# Mutating a nanobody against a NarL/FixJ family response regulator

The starting design is a nanobody (VHH) modelled against a DNA-binding response regulator of the NarL/FixJ family. Every structure and binding outcome here is computed, not measured.

Target: MTTTVEAVGTTTYGPPRRRVPVGVHASDPILRAGVVHQLRQRPEVDLLPEEDAERASVALVVVDQVDEETTRLLRRLRHGDARVGLVVGRFERTALQSAIECGVAAVLRRATATGERLVEMVTAMSRGEGVLPGDLLGHLIDHVGRLQREVLDPRGLTLSTLTAREVDVLRLIAEGFDTAEIAAKMSYSERTVKNILHEITTRLHLRNRAHAVGYALRQGLI

Starting nanobody: QVQLVESGGGLVQAGGSLRLSCAASRRISDFLFMAWFRQAPGKEREFVAKIFPRSGSTTYGDSVKGRFTISRDKGKNTVYLQMDSLKPEDTAVYYCAALRVTLLKGLVYWRFYWGQGTQVTVSS

Modelled complex:
């Protein structure tokens, strides 16, 4: 397998110019119907008929959990040109390594797989990104690097729910700095700092910056 | 949009040294980590060294520990691999890699970027 870095400057524009061809692979007809229903009316997606699924640029594999049958399918799809994503009922840490080795770019738990989430995942995959539930970030790091666990900075592992820049911003808030001081220290605009805080609070369903700092402290993230 | 460009590879005698450079097209502190991997003919890609650009924390593969040093220069957006006491077994294509991570709406969006690789050949 050849790994190349391609120049990818594409962004998601309006639906008429860039519909992503998607194939759905599911042996359970109820699970299949659910995902198909969510995608059918989305203008961002060109949902291919089952007989044409192998021509898709994005393949969604919909299962309850990753078993040997699923692994065989993932290996087959790996040989094709499609980016592969899992929509899965139960996805434990032990399954992540197998999925990545089979070339899986994205995982979404079925319980949170709304049409919006599925479109976000499909769109990210079409741009060359991977997607994981936030609690699995540390396992991604471990797999890629095969790093000695004792050398991982605990602050690095806390990125399972926050990025490094988000952690840095929250640390500075906890130390009493205001937005302007944080922007100066990090070489960001004040707008950027405010946007970072907004994204943290929105993503984690937190009320305000004080709540975000309290959350981060309780979770050991700062 | 993100490009990683390796340089510094070449032919060297056993016991010699080389320094590889990886220049990034954006601030290296925007990545969670940057790393070097290598691939010898007929073998799987092997982790060599990793650095977290913000903290400077580093880790090394067992086969290179004590002989190789990864470092960064944030001002030049560059990561280096200093390779000392080179052995014929170190012969491989060396790849620079970087992991960018964004957290949004409870999901981790990640992208792994690779350079094109640079050949290192160590003769006995």
């Amino acid at each position: 397998m050849t790994t190349t870095v391609e120049a990818v400057g594409t962004t998601t524009y309006g639906p008429p110019r860039r519909r992503v061809p998607v194939g759905v692979h599911a042996s359970d007809p109820i699970l299949r119907a659910g995902v198909v229903h969510q995608l059918r009316q989305r203008p961002e997606v060109d949902l291919l008929p089952e007989e044409d699924a192998e021509r898709a640029s994005v393949a969604l594999v919909v299962v309850d959990q990753v078993d040997e049958e699923t692994t065989r399918l993932l290996r087959r799809l790996r040989h094709g040109d499609a980016r592969v994503g899992l929509v899965v009922g139960r996805f434990e840490r032990t399954a992540l390594q197998s999925a990545i080795e089979c070339g899986v770019a994205a995982v979404l738990r079925r319980a949170t797989a709304t049409g919006e989430r599925l479109v976000e995942m499909v769109t990210a995959m079409s741009r060359g990104e991977g997607v994981l539930p936030g609690d699995l970030l540390g396992h991604l790091i471990d797999h890629v690097g095969r790093l000695q666990r004792e050398v991982l900075d605990p602050r690095g592992l806390t990125l399972s729910t926050l990025t490094a820049r988000e952690v840095d911003v929250l640390r500075l808030i906890a130390e009493g700095f205001d937005t302007a001081e944080i922007a100066a220290k990090m070489s960001y605009s004040e707008r950027t700092v405010k946007n970072i805080l907004h994204e943290i609070t929105t993503r984690l369903h937190l009320r305000n910056r004080a709540h975000a700092v309290g959350y981060a402290l309780r979770q050991g993230l700062i | 949009q993100v490009q990683l460009v390796e340089s510094g590879g070449g032919l060297v005698q056993a016991g010699g040294s080389l320094r590889l450079s990886c220049a990034a097209s954006r601030r290296i502190s925007d990545f969670l980590f940057m790393a070097w991997f290598r691939q010898a003919p007929g073998k799987e890609r092997e982790f060599v060294a990793k650095i977290f650009p913000r903290s400077g924390s580093t880790t090394y593969g067992d086969s290179v520990k004590g002989r190789f040093t990864i470092s960064r220069d944030k001002g030049k957006n560059t990561v280096y691999l200093q390779m000392d006491s080179l052995k014929p077994e170190d012969t491989a294509v060396y790849y620079c890699a970087a992991l960018r991570v964004t957290l949004l709406k409870g999901l981790v969006y990640w992208r792994f970027y690779w350079g094109q690789g640079t050949q290192v050949t160590v003769s006995s």

Numbering is sequential along each chain, with no antibody scheme. The nanobody sits mainly on CDR3, whose Gly106, Val108 and Trp110 form backbone hydrogen bonds with target Gly134, Leu132 and Gly130. In CDR1, Leu32 and Phe33 reach the target helix bearing Ile141 and Val144. All mutations are in the nanobody, and each mutant is compared with its parent, the best design so far.

## 1. p.Leu107Ile and p.Tyr109Arg

In CDR3, Leu107 rests against target Arg117 and Val131, and Tyr109 against target Ala124 and Val131. Predicted binding is much weaker, and no reliable pose emerges. A charge probably suits this nonpolar patch poorly, though isoleucine's different branching may contribute.

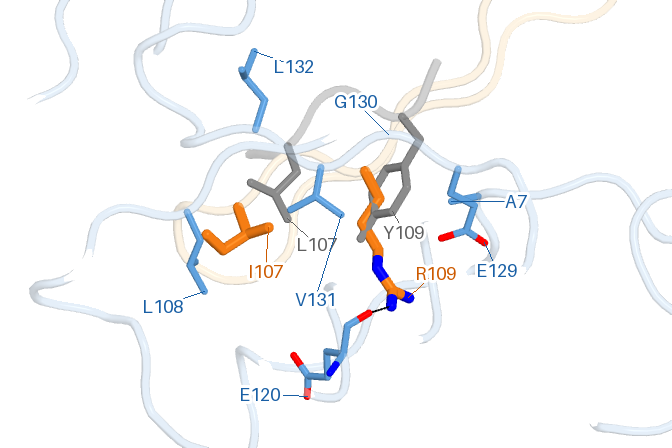
Mutations p.Leu107Ile and p.Tyr109Arg, with old side chains gray, new ones orange, and target residues including Leu108, Glu120 and Val131 blue. The close-ups each come from a single predicted structure, whose polar contacts are dashed; some don't hold up in repeat predictions, and the text doesn't count them.

## 2. p.Phe33Trp and p.Trp110Gln

Phe33 in CDR1 touches target Val144, while Trp110 in CDR3 lies against target Ala105, Gly130, Leu132 and Leu140. The pair is computed to be strongly unfavorable. The mutant cannot be placed confidently, but losing a ring beside the target leucines is a plausible cause, as is crowding from Trp33.

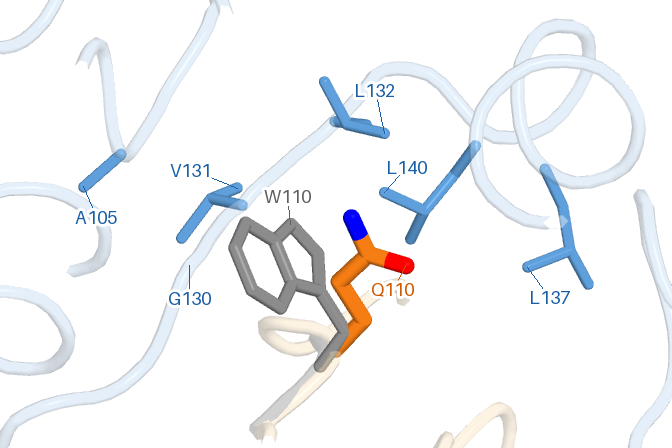
Mutation p.Trp110Gln, overlaid on the parent pose beside target Ala105, Leu132 and Leu140.

## 3. p.Phe52Leu and p.Trp110Tyr

Phe52 in CDR2 has no stable target contact, and Trp110 covers target Leu132 and Leu140. Predicted affinity is higher, and this mutant becomes the parent.

Tyr110 keeps those contacts and the backbone pairing, and adds a hydrogen bond to the backbone of target Ala105. The pose shifts, nanobody Val101 leaves target Leu137, and Leu52 makes no lasting contact. A ring with a polar tip may suit this site, although the two mutations cannot be credited separately.

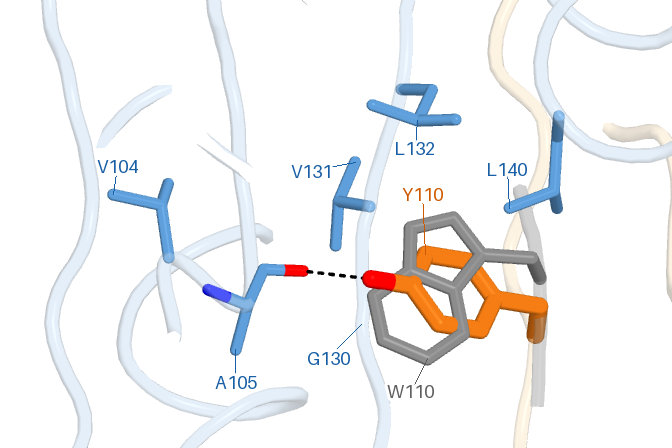
Mutation p.Trp110Tyr among target Ala105, Gly130, Leu132 and Leu140.

## 4. p.Leu104Tyr and p.Tyr110Val

Leu104 in CDR3 has no consistent partner, whereas Tyr110 reaches target Ala105, Leu132 and Leu140. The mutant is a far poorer predicted binder, without a dependable pose. Valine is probably too short to replace the ring, though Tyr104 may also interfere.

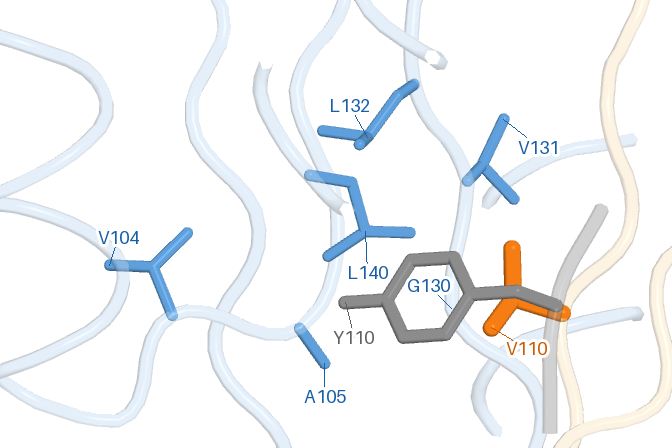
Mutation p.Tyr110Val, overlaid on the parent pose near target Ala105, Leu132 and Leu140.

## 5. p.Leu104Thr and p.Tyr109Ser

The unengaged Leu104 now changes alongside Tyr109, which covers target Ala124 and Val131. These mutations are expected to hurt badly. The binding geometry is uncertain, but a small polar serine would likely leave that patch uncovered. An effect of Thr104 cannot be excluded.

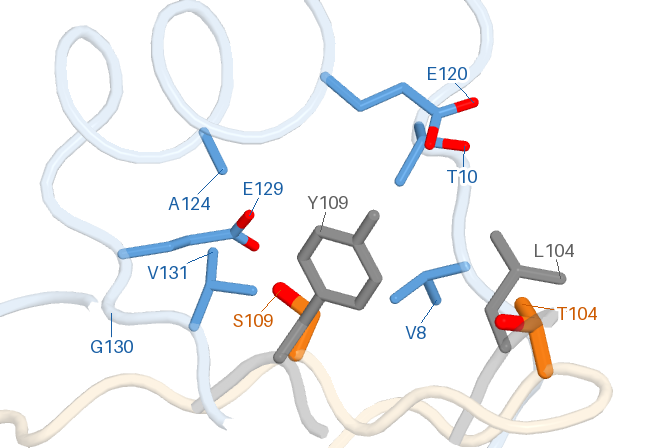
Mutations p.Tyr109Ser and p.Leu104Thr, overlaid on the parent pose with target Glu120, Ala124 and Val131.

## 6. p.Leu103Ile and p.Val108Ile

In this parent's CDR3, Leu103 has no stable contact, and Val108 touches target Gly134 and Leu137. Predicted binding is about the same, so the parent stays.

In a shifted pose, Ile103 grazes target Leu137, Ile108 adds packing against target Leu132 and Pro133, and nanobody Phe112 meets target Leu152. The extra contacts bring no evident benefit.

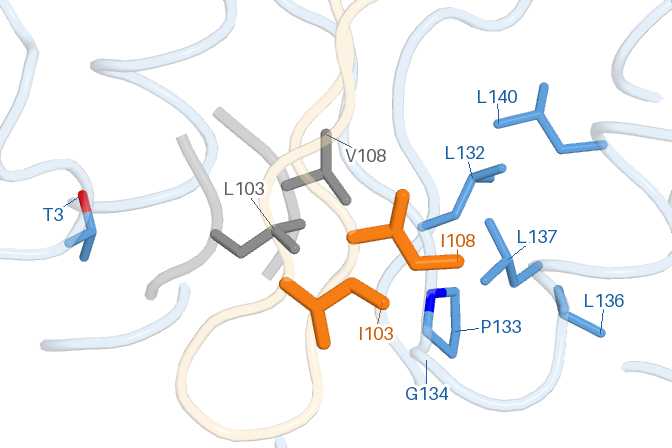
Mutations p.Val108Ile and p.Leu103Ile beside target Leu132, Pro133 and Leu137.

## 7. p.Arg54Glu and p.Lys105Gly

Arg54 in CDR2 has no regular partner. Lys105 in CDR3 forms salt bridges with target Glu116 and Glu120 and a backbone hydrogen bond to target Arg117. Predicted affinity is essentially unchanged, and neither mutation is kept.

Gly105 preserves the backbone bond, and the pose shifts so that nanobody Lys50 bonds to the backbone of target Ile141. The salt bridges seem dispensable, perhaps because water competes for the charges or the new bond compensates.

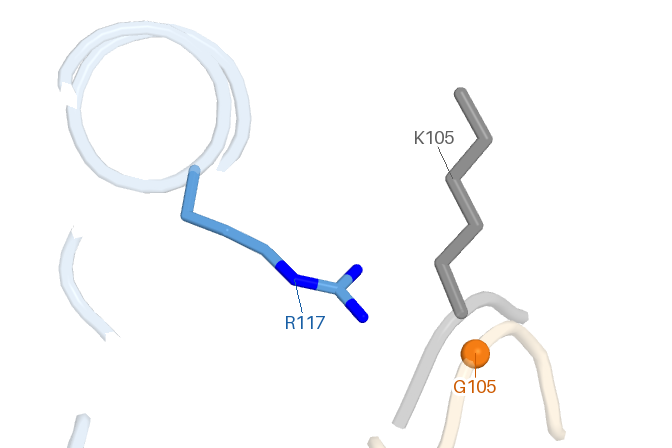
Mutation p.Lys105Gly beside target Arg117, with the parent overlaid on the new pose.

## 8. p.Arg54Trp and p.Leu103Phe

Neither Arg54 nor Leu103 consistently touches the target. The pair is computed to be roughly neutral and is not carried forward. Phe103 reaches target Leu137, while a shift brings nanobody Lys50 to target Ile141 and takes nanobody Arg111 off target Gly128. These gains and losses may cancel.

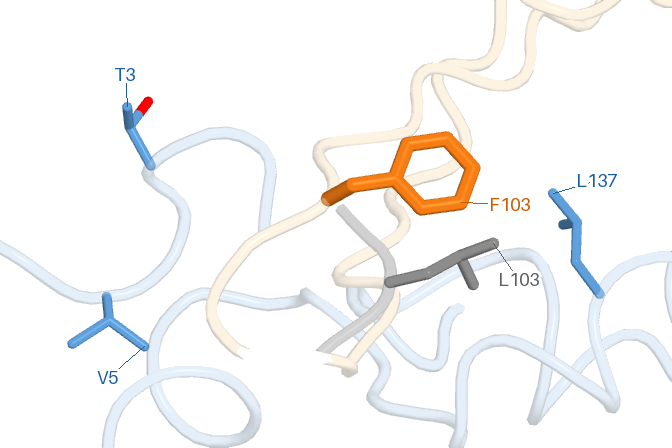
Mutation p.Leu103Phe with target Thr3, Val5 and Leu137.

## 9. p.Phe33Leu and p.Tyr109Phe

Phe33 has no stable contact in this parent, and Tyr109 lies on target Ala124 and Val131. Predicted binding is stronger, and both mutations enter the parent.

As the pose adjusts, Leu33 meets target Ile141 and Val144, Phe109 adds target Glu120 to its contacts, and nanobody Lys50 bonds to the backbone of target Ile141. Leucine may fit the helix better, and the hydroxyl at 109 appears unnecessary, but neither effect is isolated.

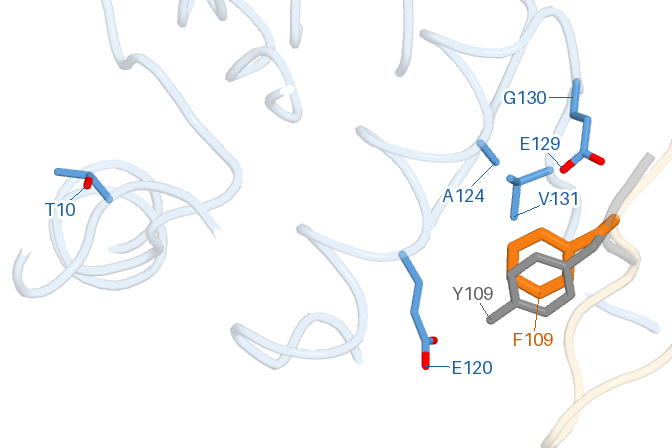
Mutation p.Tyr109Phe against target Glu120, Ala124 and Val131.

## 10. p.Val108Gln and p.Phe109Asn

Val108 touches target Gly134 and Leu137, and Phe109 covers target Glu120, Ala124 and Val131. Predicted affinity is far lower.

Gln108 keeps its backbone pairing but loses target Leu137, and Asn109 trades the ring's packing for a hydrogen bond to target Glu129. The pose moves, and nanobody Lys105 and Gly106 lose their backbone bonds. Nonpolar packing here probably helps hold the loop in place.

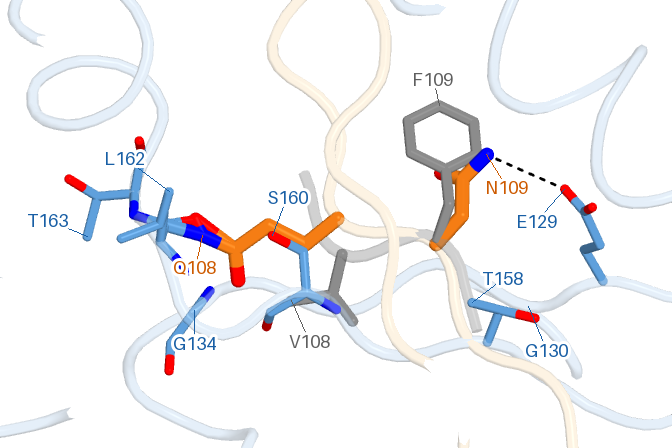
Mutations p.Val108Gln and p.Phe109Asn near target Glu129 and Gly134, with the parent overlaid on the new pose.

## 11. p.Leu33Phe and p.Val108Ala

Leu33 contacts target Ile141 and Val144, and Val108 contacts target Gly134 and Leu137. The mutant is a comparable predicted binder, and the parent stands.

Phe33 touches only target Val144, and Ala108 retains only its backbone bond. Nanobody Phe109 leaves target Glu120, while nanobody Val101 regains target Leu137, possibly compensating. Backbone pairing at 108 seems to matter more than side-chain size.

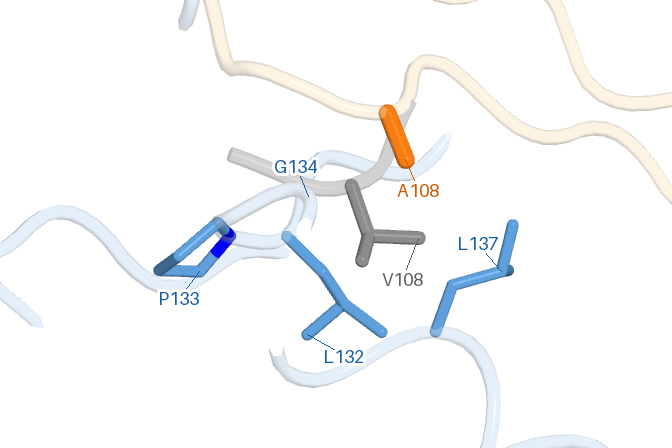
Mutation p.Val108Ala beside target Leu132, Gly134 and Leu137.

## 12. p.Val108Ile

Val108, backbone-paired with target Leu132 and touching target Gly134 and Leu137, now changes alone. Predicted binding holds level, so valine stays. Isoleucine again adds packing against target Leu132 and Pro133, suggesting that extra bulk is tolerated but unrewarded.

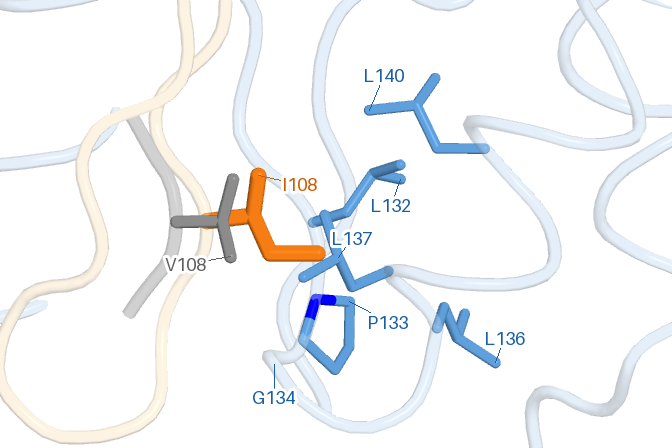
Mutation p.Val108Ile near target Leu132, Pro133 and Leu137, with the parent overlaid on the new pose.

## 13. p.Phe109His and p.Arg111His

Phe109 sits on target Glu120, Ala124 and Val131. Arg111, also in CDR3, bonds to the backbone of target Arg127 and touches target Glu129. The change is computed to be highly unfavorable.

In an altered pose, His109 hydrogen-bonds to target Glu120 but loses Ala124, and His111 bonds to the backbone of target Gly128. A polar ring may be a poor substitute for phenylalanine, though losing arginine's reach could also matter.

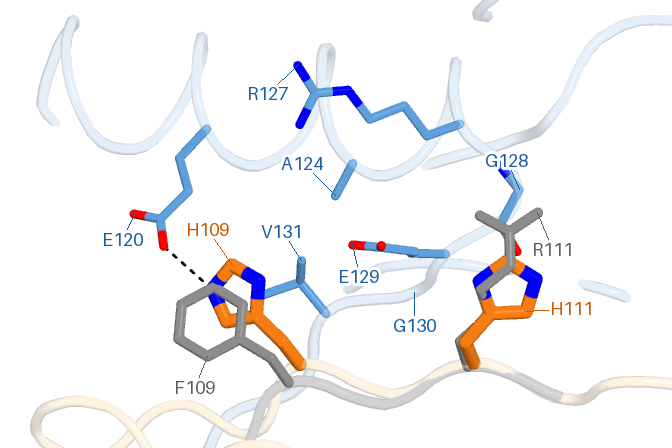
Mutations p.Phe109His and p.Arg111His near target Glu120, Ala124 and Gly128, with the parent overlaid on the new pose.

## 14. p.Leu32Ala

Leu32 in CDR1 presses against target Leu137 and Ile141. Predicted affinity is much higher, making this mutant the parent.

Ala32 only brushes target Ile141, but contacts appear elsewhere: nanobody Phe47, Tyr110 and Trp114 meet target Val144, Val151 and Asp153, respectively. The gain belongs to this single mutation, and a likely explanation is that leucine's bulk keeps the framework from settling against the target.

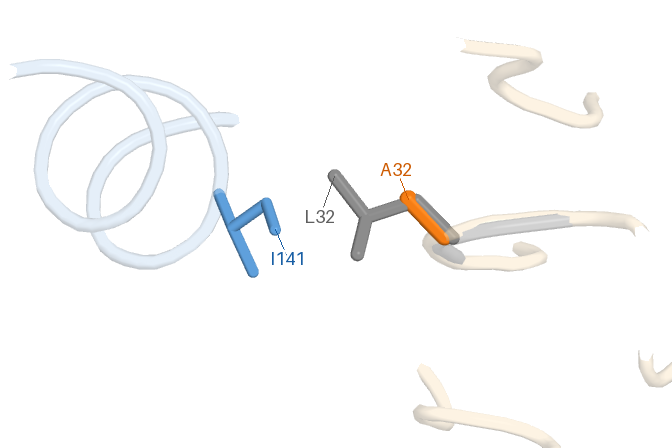
Mutation p.Leu32Ala beside target Ile141, with the parent overlaid on the new pose.

## 15. p.Thr102Lys and p.Tyr110Met

Thr102 in CDR3 has no persistent contact. Tyr110 bonds to target Ala105 and lies against target Gly130, Val131, Leu132, Leu140 and Val151. Predicted binding is far weaker.

Met110 keeps the backbone pairing but loses target Ala105, Val131 and Val151. The pose shifts, and nanobody Phe112 and Trp114 shed contacts. A flexible nonpolar chain apparently cannot replace tyrosine, although Lys102, still without a partner, may contribute.

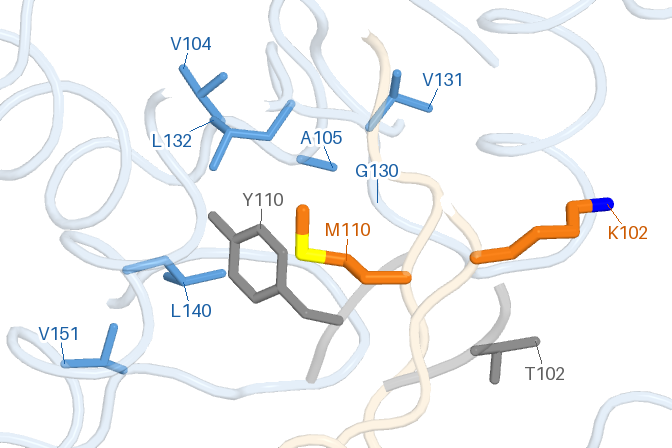
Mutations p.Tyr110Met and p.Thr102Lys with target Ala105, Leu132, Leu140 and Val151.

## 16. p.Gly106Thr and p.Leu107Tyr

Gly106 pairs with the backbone of target Gly134, and Leu107 nestles against target Leu108, Arg117 and Val131. The mutations are expected to hurt, and the parent is retained.

Thr106 keeps the pairing, while Tyr107 adds packing and hydrogen bonds to target Thr112 and the backbone of target Arg109. However, nanobody Phe47 loses target Val144, and nanobody Lys105 loses its bond to target Arg117. Added bulk may gain local contacts at the expense of overall fit.

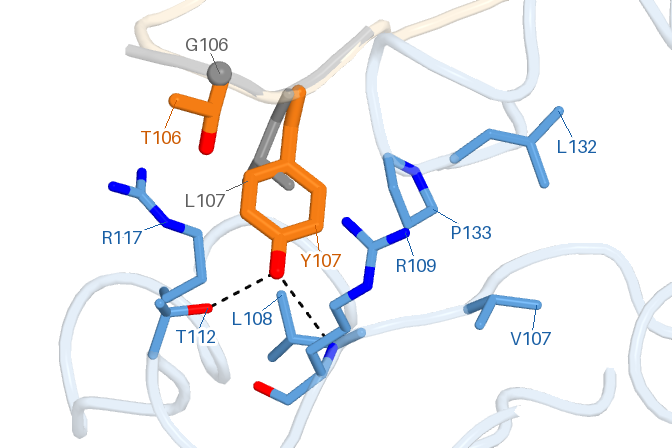
Mutations p.Leu107Tyr and p.Gly106Thr among target Leu108, Arg109, Thr112 and Arg117.

## The final design

Mutant 14 is the best overall, a far better predicted binder than the start, with a confidently modelled interface. It carries p.Leu32Ala, p.Phe33Leu, p.Phe52Leu, p.Tyr109Phe and p.Trp110Tyr.

Final nanobody: QVQLVESGGGLVQAGGSLRLSCAASRRISDFALMAWFRQAPGKEREFVAKILPRSGSTTYGDSVKGRFTISRDKGKNTVYLQMDSLKPEDTAVYYCAALRVTLLKGLVFYRFYWGQGTQVTVSS

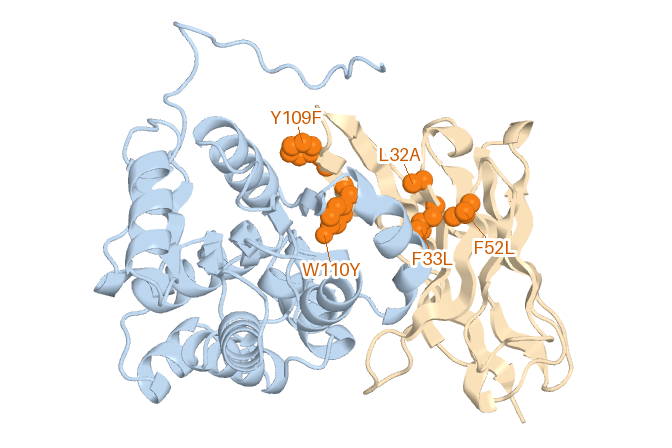
The final complex, with the target pale blue, the nanobody pale orange, and side chains that differ from the start as orange spheres.

## What this target wants

The predictions favor a CDR3 whose backbone pairs with target Gly130, Leu132 and Gly134. Along that loop they prefer phenylalanine at 109, covering target Ala124 and Val131, and tyrosine at 110, combining ring packing with a hydrogen bond to target Ala105. Nanobody position 108 accepts alanine, valine or isoleucine. Nanobody Gly106, Leu107 and Arg111 are worth keeping, on evidence from paired mutations only.

A second surface, including nanobody Leu33, Phe47, Lys50 and Leu52, meets the target helix around Ile141 and Val144, while nanobody Phe112 and Trp114 reach target Leu152. A small side chain at nanobody position 32 appears to let this surface close up.

The predictions disfavor mutants that put a small polar residue, histidine or arginine at nanobody position 109, remove the ring at 110, or enlarge 106 and 107 together. Extra local contacts do not reliably raise predicted affinity, so each side chain is best judged by how the whole nanobody sits.